Substitutions in a nanobody directed at a DUF7355 domain-containing protein

The site on this DUF7355 domain-containing protein posed a problem of mixed chemistry. Spread over helix, strand and loop, it placed aromatic and aliphatic side chains beside acidic ones, so a binder had to cover nonpolar surface without stranding charged groups away from water. All structures and binding outcomes described here came from computation, and none was measured.

Target sequence: MGIHTEVSPGLSSFRKVAEVVVAQVADNYLFVPATAPTYAQIHADIVGALQILWKNLEFKVTPSFNSFSMSFDFRLDIDKDDPIFFSVIYSWDNSDF

Starting nanobody: QVQLVESGGGLVQAGGSLRLSCTASGRTSSIRAMAWFRQAPGKERDRVSAINISGGITWYHDSVKGRFTISRDNAKNTVYLQMNSLKPEDTAVYYCAARAPGTDSFFSYLYYWGQGTQVTVSS

In silico complex, binder last:
Amino acid sequence: MGIHTEVSPGLSSFRKVAEVVVAQVADNYLFVPATAPTYAQIHADIVGALQILWKNLEFKVTPSFNSFSMSFDFRLDIDKDDPIFFSVIYSWDNSDF
Amino acid sequence: QVQLVESGGGLVQAGGSLRLSCTASGRTSSIRAMAWFRQAPGKERDRVSAINISGGITWYHDSVKGRFTISRDNAKNTVYLQMNSLKPEDTAVYYCAARAPGTDSFFSYLYYWGQGTQVTVSS
Repeated sequence: MGIHTEVSPGLSSFRKVAEVVVAQVADNYLFVPATAPTYAQIHADIVGALQILWKNLEFKVTPSFNSFSMSFDFRLDIDKDDPIFFSVIYSWDNSDF
Repeated sequence: QVQLVESGGGLVQAGGSLRLSCTASGRTSSIRAMAWFRQAPGKERDRVSAINISGGITWYHDSVKGRFTISRDNAKNTVYLQMNSLKPEDTAVYYCAARAPGTDSFFSYLYYWGQGTQVTVSS
């Protein structure tokens, strides 16, 4: 990574951090049965990690999932007049797990 | 790209103990999780226990909870299943499995399987 002038994070920076956290947390559960309690724990772990990384930022993470993927809808309240929205999707194999 | 070799199976009396080992080789740095499965004759393969790469997240099937313990030795690329208080219904071929990213996608994982090791628990 090169030398950079300090700039406020843009949408791309927040999305990239969220993508890394979602992947890192979800990887912990690869062989754990895909059940509602497991999805709830994954969501909680993502929020917990992001509360540390984004400790001065109000945000909300809304999960949804189906048999092939988890989707996490993010709302970030960086500016109270113009919140940022994006989604991160994590897909599972079609394997029996 | 990942090979798994199980060992430690055998014949044991009910109430006894065994420790299974699964050693990974090849592209082991890509492994994100490992698990033990078992399959008794004429039955479907069942998930027994799982562990993530750091060892901080473990999972156990209810039928083995409190009796079996999964653990990792990252330096040896080895996962263990300590099986205590064995019962005849634990008799099965035990398979080690690993999940690692495929070559085409960070979110697409492949399964790797060992050859299996027989565990027989006599009454």

Positions were numbered sequentially along each chain, without an antibody numbering scheme. Each design was built from, and compared with, the template, meaning the best sequence up to that point.

In the starting model, the nanobody surrounded the target's F31 with A33, A35, F37, R47, A50, A97, R99 and Y111. Its R32 formed a salt bridge with the target's D27, and its W59 lay against the target's V32 and P33.

Design 1 changed I to R at position 57, in CDR2, and F to L at position 107, in CDR3. Predicted affinity decreased. The isoleucine had rested against the target's N28 and Y29, and the phenylalanine against its Y90. The new complex could not be modelled reliably, so the contacts offered no explanation.

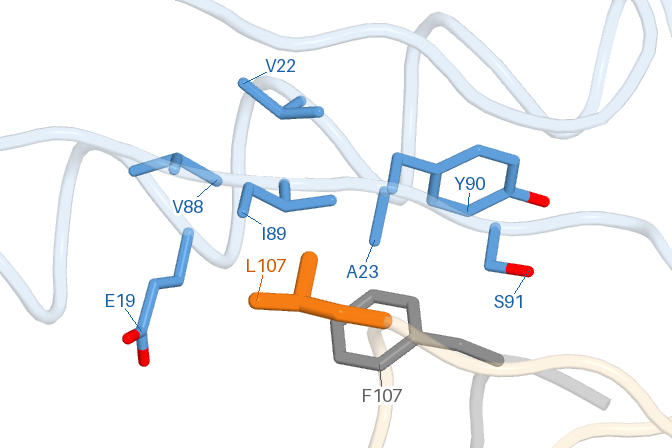
F to L at position 107 near the target's E19, A23, V88 and Y90, with the old side chain gray, the new one orange and target residues blue. Here and below, any dashes link polar atoms that lie close in one sampled model; some don't hold up in repeat predictions, and the text doesn't count them.

Design 2 paired I to R at position 57 with Y to I at position 109, in CDR3, and was predicted to bind more weakly. Y109 had touched the target's L30 and hydrogen bonded to its D27, a bond that an isoleucine side chain cannot make. The binding mode was again uncertain, leaving the cause open.

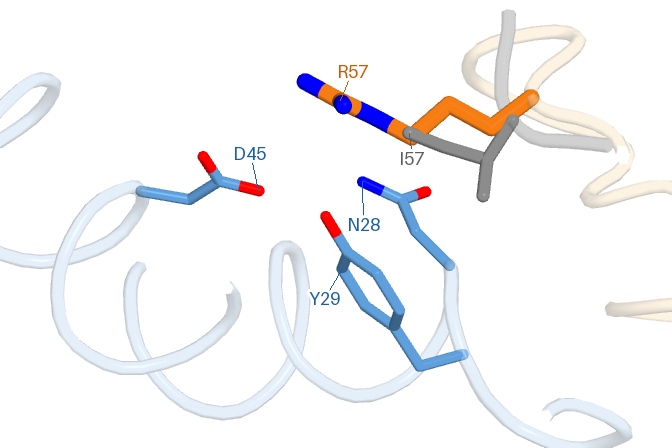
I to R at position 57, overlaid on the template's pose, with the target's N28, Y29 and D45.

Design 3 made three CDR3 substitutions: F to L at position 107, Y to I at position 109 and Y to L at position 111. Predicted affinity increased greatly. Where F107 had reached only the target's Y90, L107 fitted between helix residues E19 and A23 and strand residues V88 and Y90. I109 gave up the bond to the target's D27 but kept L30 and added Y90 and W92. L111 stayed against the target's F31 while leaving F97, and the binder's F106 gained the target's E19 and V20.

The main chain also took part, with L107 forming a backbone hydrogen bond to the target's S91, and I109 to both S91 and D93. Smaller aliphatic side chains plausibly let CDR3 settle close enough to pair with the strand's edge. No substitution could be credited alone, and two had already appeared in designs predicted to be weaker. With all three, this became the template.

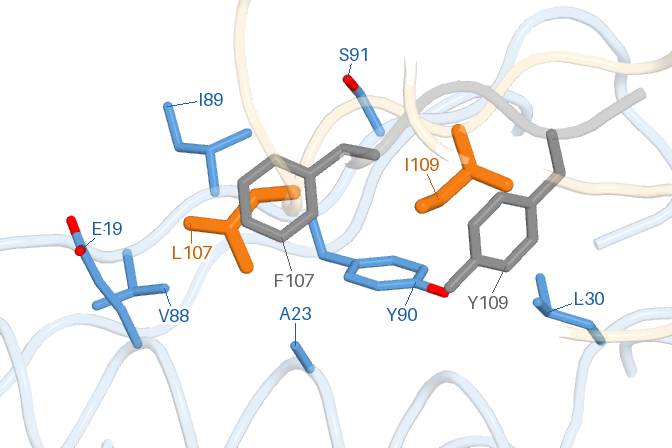
Y to I at position 109 and F to L at position 107, with the target's A23, L30, V88, Y90 and S91.

Design 4 combined G to D at position 55, R to H at position 99 and S to A at position 108. The predicted effect was strongly negative. The binder's G55 and S108 had only grazed the target's N28 and S91, respectively, whereas R99 had lain along its L30, F31 and W92. Histidine lacks arginine's reach and dependable charge, which may have mattered, but no trustworthy complex emerged to show it.

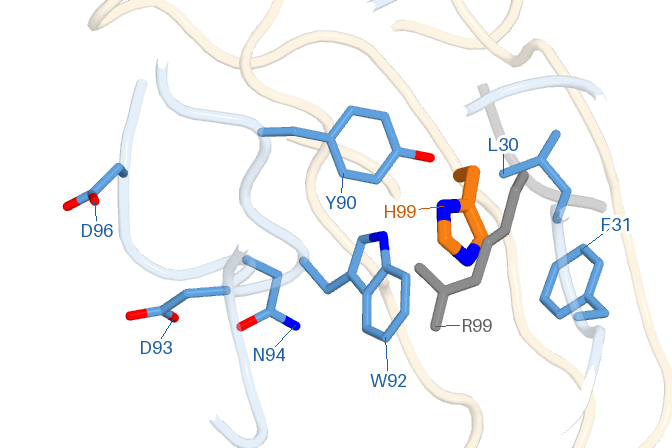
R to H at position 99 among the target's L30, F31, W92, D93 and D96.

With A to Q at position 97 and L to W at position 107, design 5 was predicted to bind far more weakly. A97 had adjoined the target's F31, and L107 had filled the space between its helix and strand. Both replacements were larger and may have crowded these sites, although their placement remained unresolved.

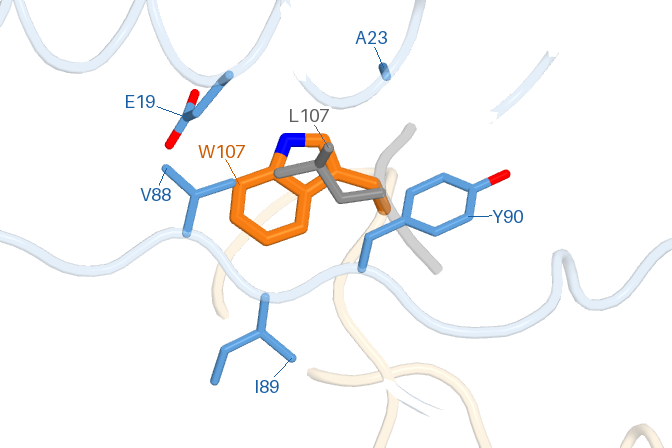
L to W at position 107 beside the target's E19, A23, V88 and Y90.

Design 6 introduced F to M at position 106 and I to F at position 109, and predicted affinity decreased sharply. Of the target's E19, V20 and A23, which F106 had covered, methionine kept only A23. F109 preserved the backbone pairing but lost the target's W92. Both side chains were still hydrophobic, suggesting that shape mattered too.

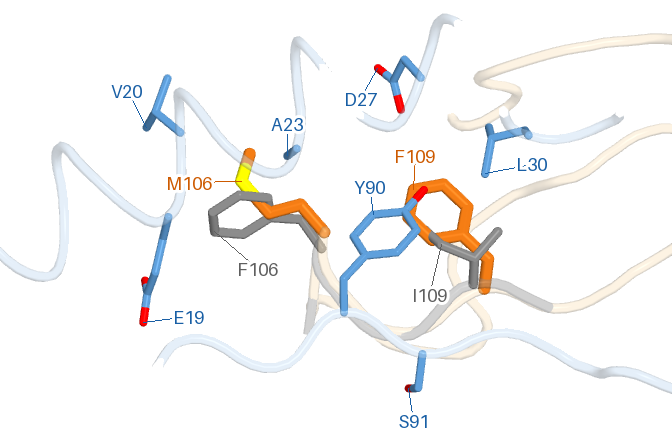
I to F at position 109 and F to M at position 106, with the target's E19, V20, A23, L30 and Y90.

In design 7, I to Y at position 109 and L to S at position 111 had a large negative predicted effect. Tyrosine recovered its hydrogen bond with the target's D27 but lost Y90, W92 and the backbone pairing. Serine left the target's F31 and hydrogen bonded to D96. The binder's L107 also lost its backbone bond to the target's S91. The new polar contacts apparently could not repay the lost packing and strand pairing.

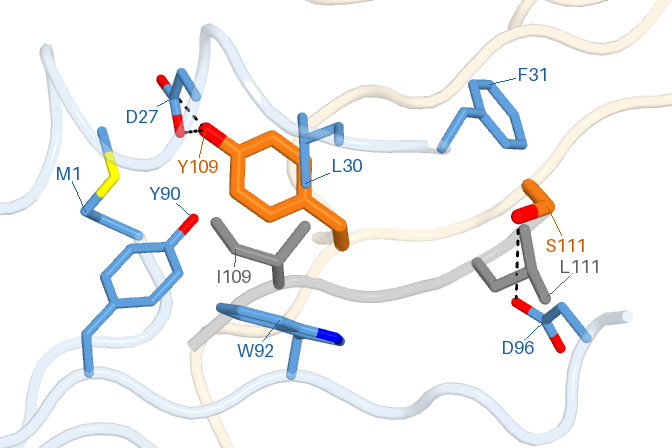
I to Y at position 109 and L to S at position 111, with the target's D27, L30, F31, Y90 and D96.

Design 8 carried G to S at position 55 and A to P at position 98. It was predicted to bind much more weakly. The original residues had only brushed the target's N28 and F31, respectively, and the variant had no dependable model. Removing glycine and adding proline both restrict a backbone, so the cost may have lain in the nanobody's own conformation.

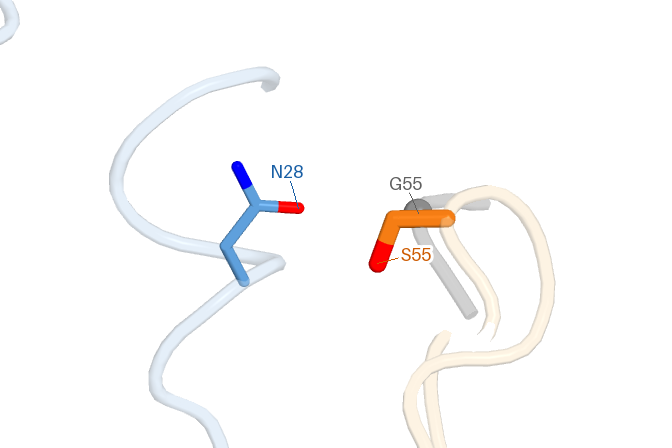
G to S at position 55, superimposed on the template's pose, near the target's N28.

Design 9 changed A to V at position 97 and I to L at position 109, and predicted affinity decreased. V97 still touched the target's F31, and L109 kept all of isoleucine's partners, backbone bonds included. The binder's S108 gained a hydrogen bond to the target's S91, while its N52 lost packing against N28. These small shifts did not clearly explain the result.

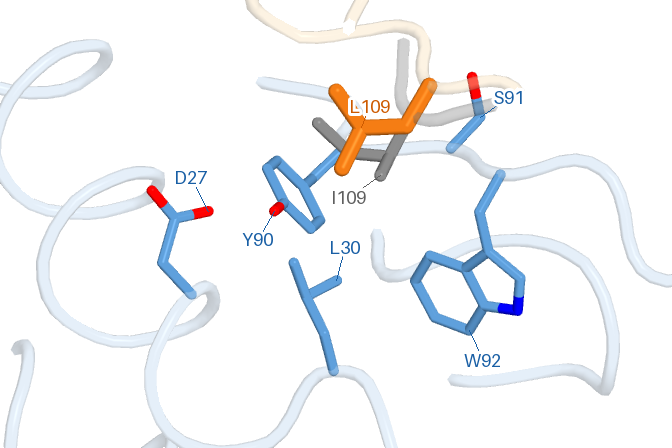
I to L at position 109 with the target's L30, Y90, S91 and W92.

Design 10 combined L to F at position 107, I to Y at position 109 and L to S at position 111. The predicted effect was heavily negative. F107 left the helix and strand for the target's M1, Y109 traded the backbone pairing for the target's D27, and S111 found no lasting partner. As in the starting nanobody, aromatic residues at both 107 and 109 went with an unpaired CDR3.

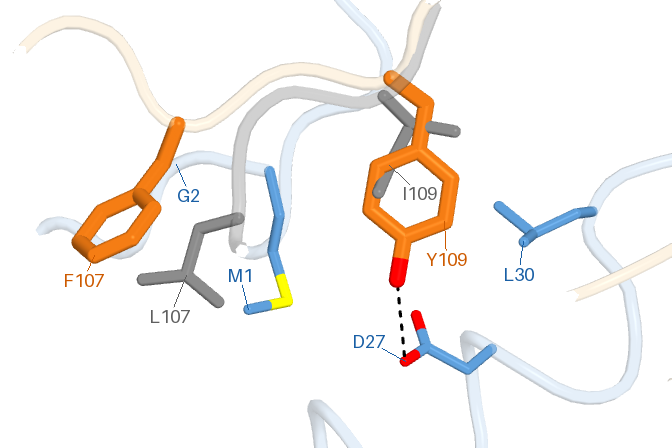
I to Y at position 109 and L to F at position 107, with the template overlaid on the new pose beside the target's M1, G2, D27 and L30.

For design 11, with A to G at position 35, F to I at position 106 and L to K at position 110, predicted affinity decreased steeply. Without the alanine methyl group, position 35 in CDR1 scarcely reached the target's F31. I106 kept the target's V20 and A23 but lost E19. K110 made fuller contact with the target's D93 than leucine had, yet formed no salt bridge. Thinner coverage of F31 and the helix was a plausible cause.

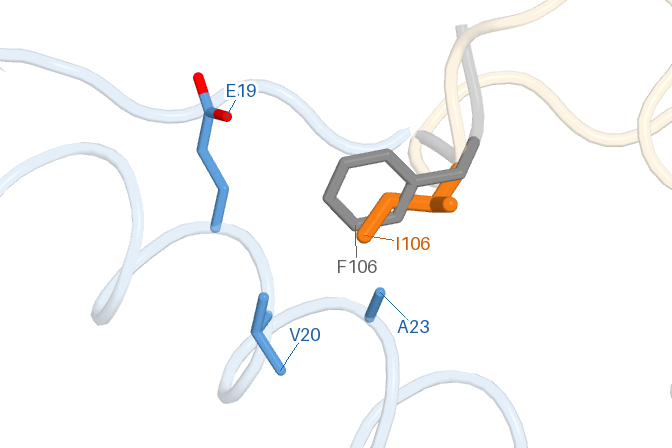
F to I at position 106 against the target's E19, V20 and A23.

Design 12 made the substitutions L to F at position 107 and L to M at position 110, and was predicted to bind far more weakly. F107 retained the target's E19 and the backbone bond to S91 but lost A23, V88 and Y90, suggesting that the ring fitted poorly where leucine had sat. The neighbouring F106 lost the target's E19 and V20. Closer contact between M110 and the target's D93 did not compensate.

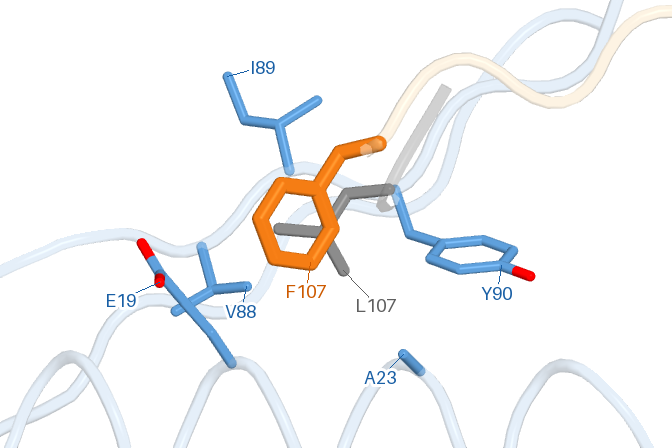
L to F at position 107 with the target's E19, A23, V88 and Y90.

A to T at position 35 and L to H at position 107 gave design 13 a strongly negative predicted effect. Threonine added bulk and a hydroxyl where alanine had met the target's F31, and histidine put a polar ring where leucine had met A23, V88 and Y90. Either could have been unfavorable, but the complex was too uncertain to tell.

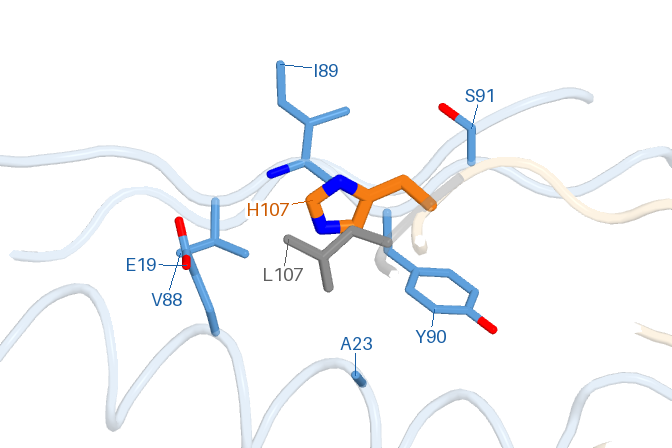
L to H at position 107 near the target's A23, V88, Y90 and S91.

Design 14 changed R to K at position 32, in CDR1, and I to R at position 57. It was predicted to bind more tightly. K32 stayed against the target's D27 and L30 without arginine's salt bridge, and R57 only skimmed the N28 that isoleucine had contacted. The contacts therefore did not explain the gain. Added positive charge may have suited this acidic target, but R57 had also appeared in designs 1 and 2, so any benefit would have depended on context. Both substitutions entered the template.

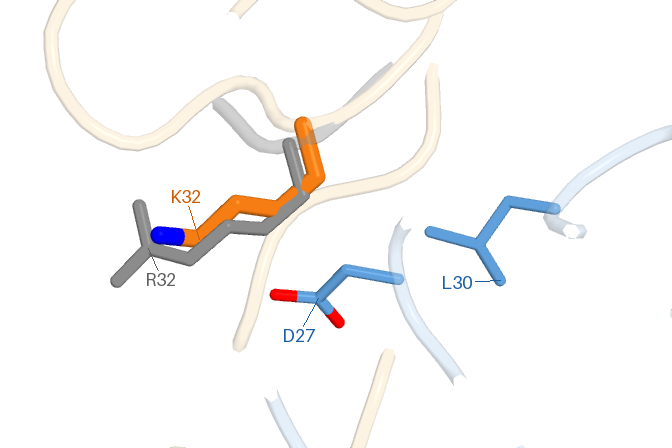
R to K at position 32 beside the target's D27 and L30.

Design 15 brought together A to D at position 98, S to P at position 108 and L to F at position 110. Predicted affinity decreased greatly. D98, like alanine, hardly met the target's F31, and F110 remained against its D93. P108 made fuller contact with the target's S91 and added W92, but the binder's F106 lost the target's E19 and V20, and its R47 lost a hydrogen bond to the F31 backbone. Proline may have distorted CDR3, or the added negative charge may have been costly.

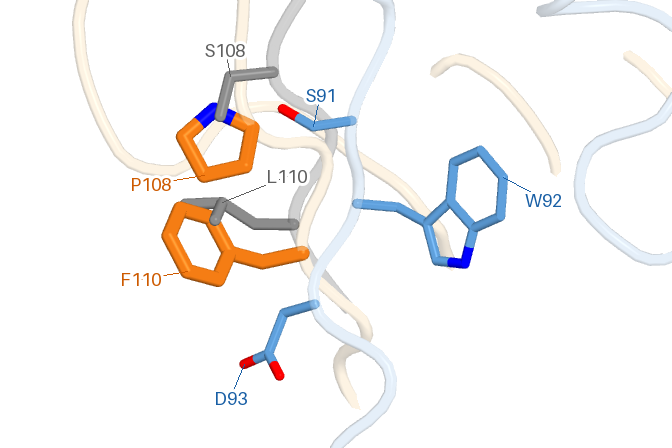
S to P at position 108 and L to F at position 110, with the target's S91, W92 and D93.

Design 16, with A to V at position 97 and S to F at position 108, was predicted to bind much more weakly. Both enlarged small side chains, one against the target's F31 and the other just within reach of S91. No reliable arrangement was found, although valine had stayed against F31 in design 9, which cast some suspicion on the phenylalanine.

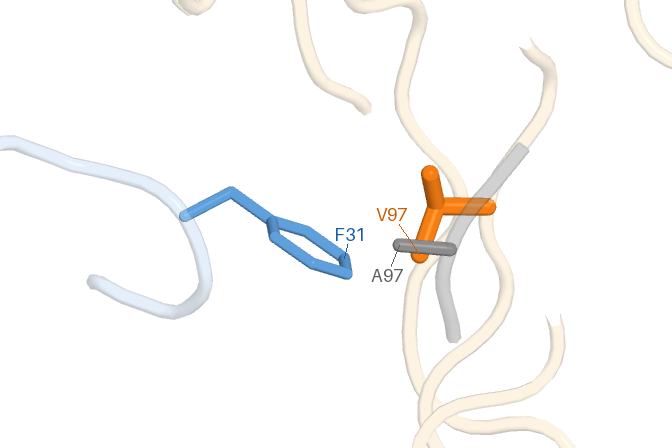
A to V at position 97 next to the target's F31.

Design 17 changed R to Y at position 57, L to V at position 107 and L to V at position 110. The predicted effect was large and negative. Y57 restored packing with the target's N28, but V107 moved from the helix and strand to the target's G2 and H4. V110 lost the target's D93, and F106 lost its hold on E19 and V20. Valine may have been too short to anchor CDR3 in place.

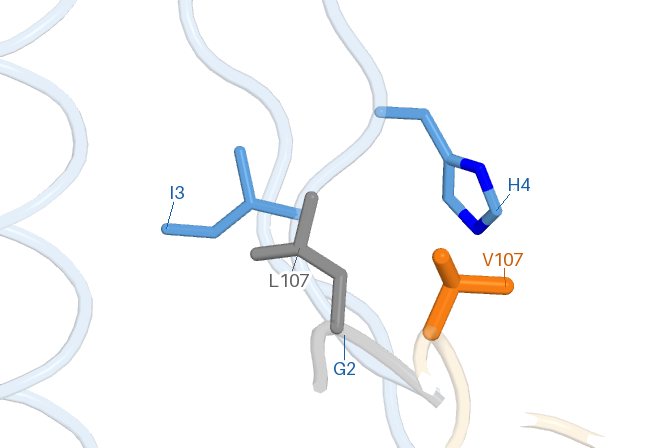
L to V at position 107, with the template overlaid on the new pose near the target's G2, I3 and H4.

Design 14 was the best overall, with a confidently modelled interface and a predicted affinity far above that of the starting nanobody. It carried K32, R57, L107, I109 and L111.

Final sequence: QVQLVESGGGLVQAGGSLRLSCTASGRTSSIKAMAWFRQAPGKERDRVSAINISGGRTWYHDSVKGRFTISRDNAKNTVYLQMNSLKPEDTAVYYCAARAPGTDSFLSILLYWGQGTQVTVSS

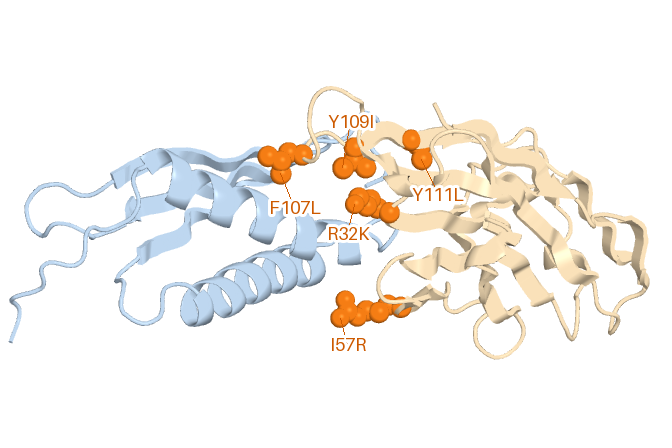
The final complex, with the target pale blue, the nanobody pale orange and the side chains that differ from the start as orange spheres.

The predictions favored a binder that enclosed the target's F31 and laid CDR3 along its strand. Around F31, that meant alanines at binder positions 35 and 97, L111 alongside, and R47 hydrogen bonding to the target's backbone. R99 also touched F31 and, in the final model, formed a salt bridge with the target's D93. Along the strand, the favored side chains were leucine at 107, between the target's A23, V88 and Y90, and isoleucine at 109, against its L30 and Y90, with their backbones bonded to S91 and, for I109, D93. An aromatic F106 covered the target's helix, while K32 and R57 were favored as a pair for unclear reasons.

Since substitutions always came in groups, the warnings applied to combinations. The predictions disfavored designs with rings or valine at 107, aromatics at 109, serine at 111, proline at 98 or 108, or replacements for F106 and the alanines at 35 and 97. Above all, they favored keeping the nonpolar packing and backbone pairing of CDR3 over exchanging them for side-chain hydrogen bonds.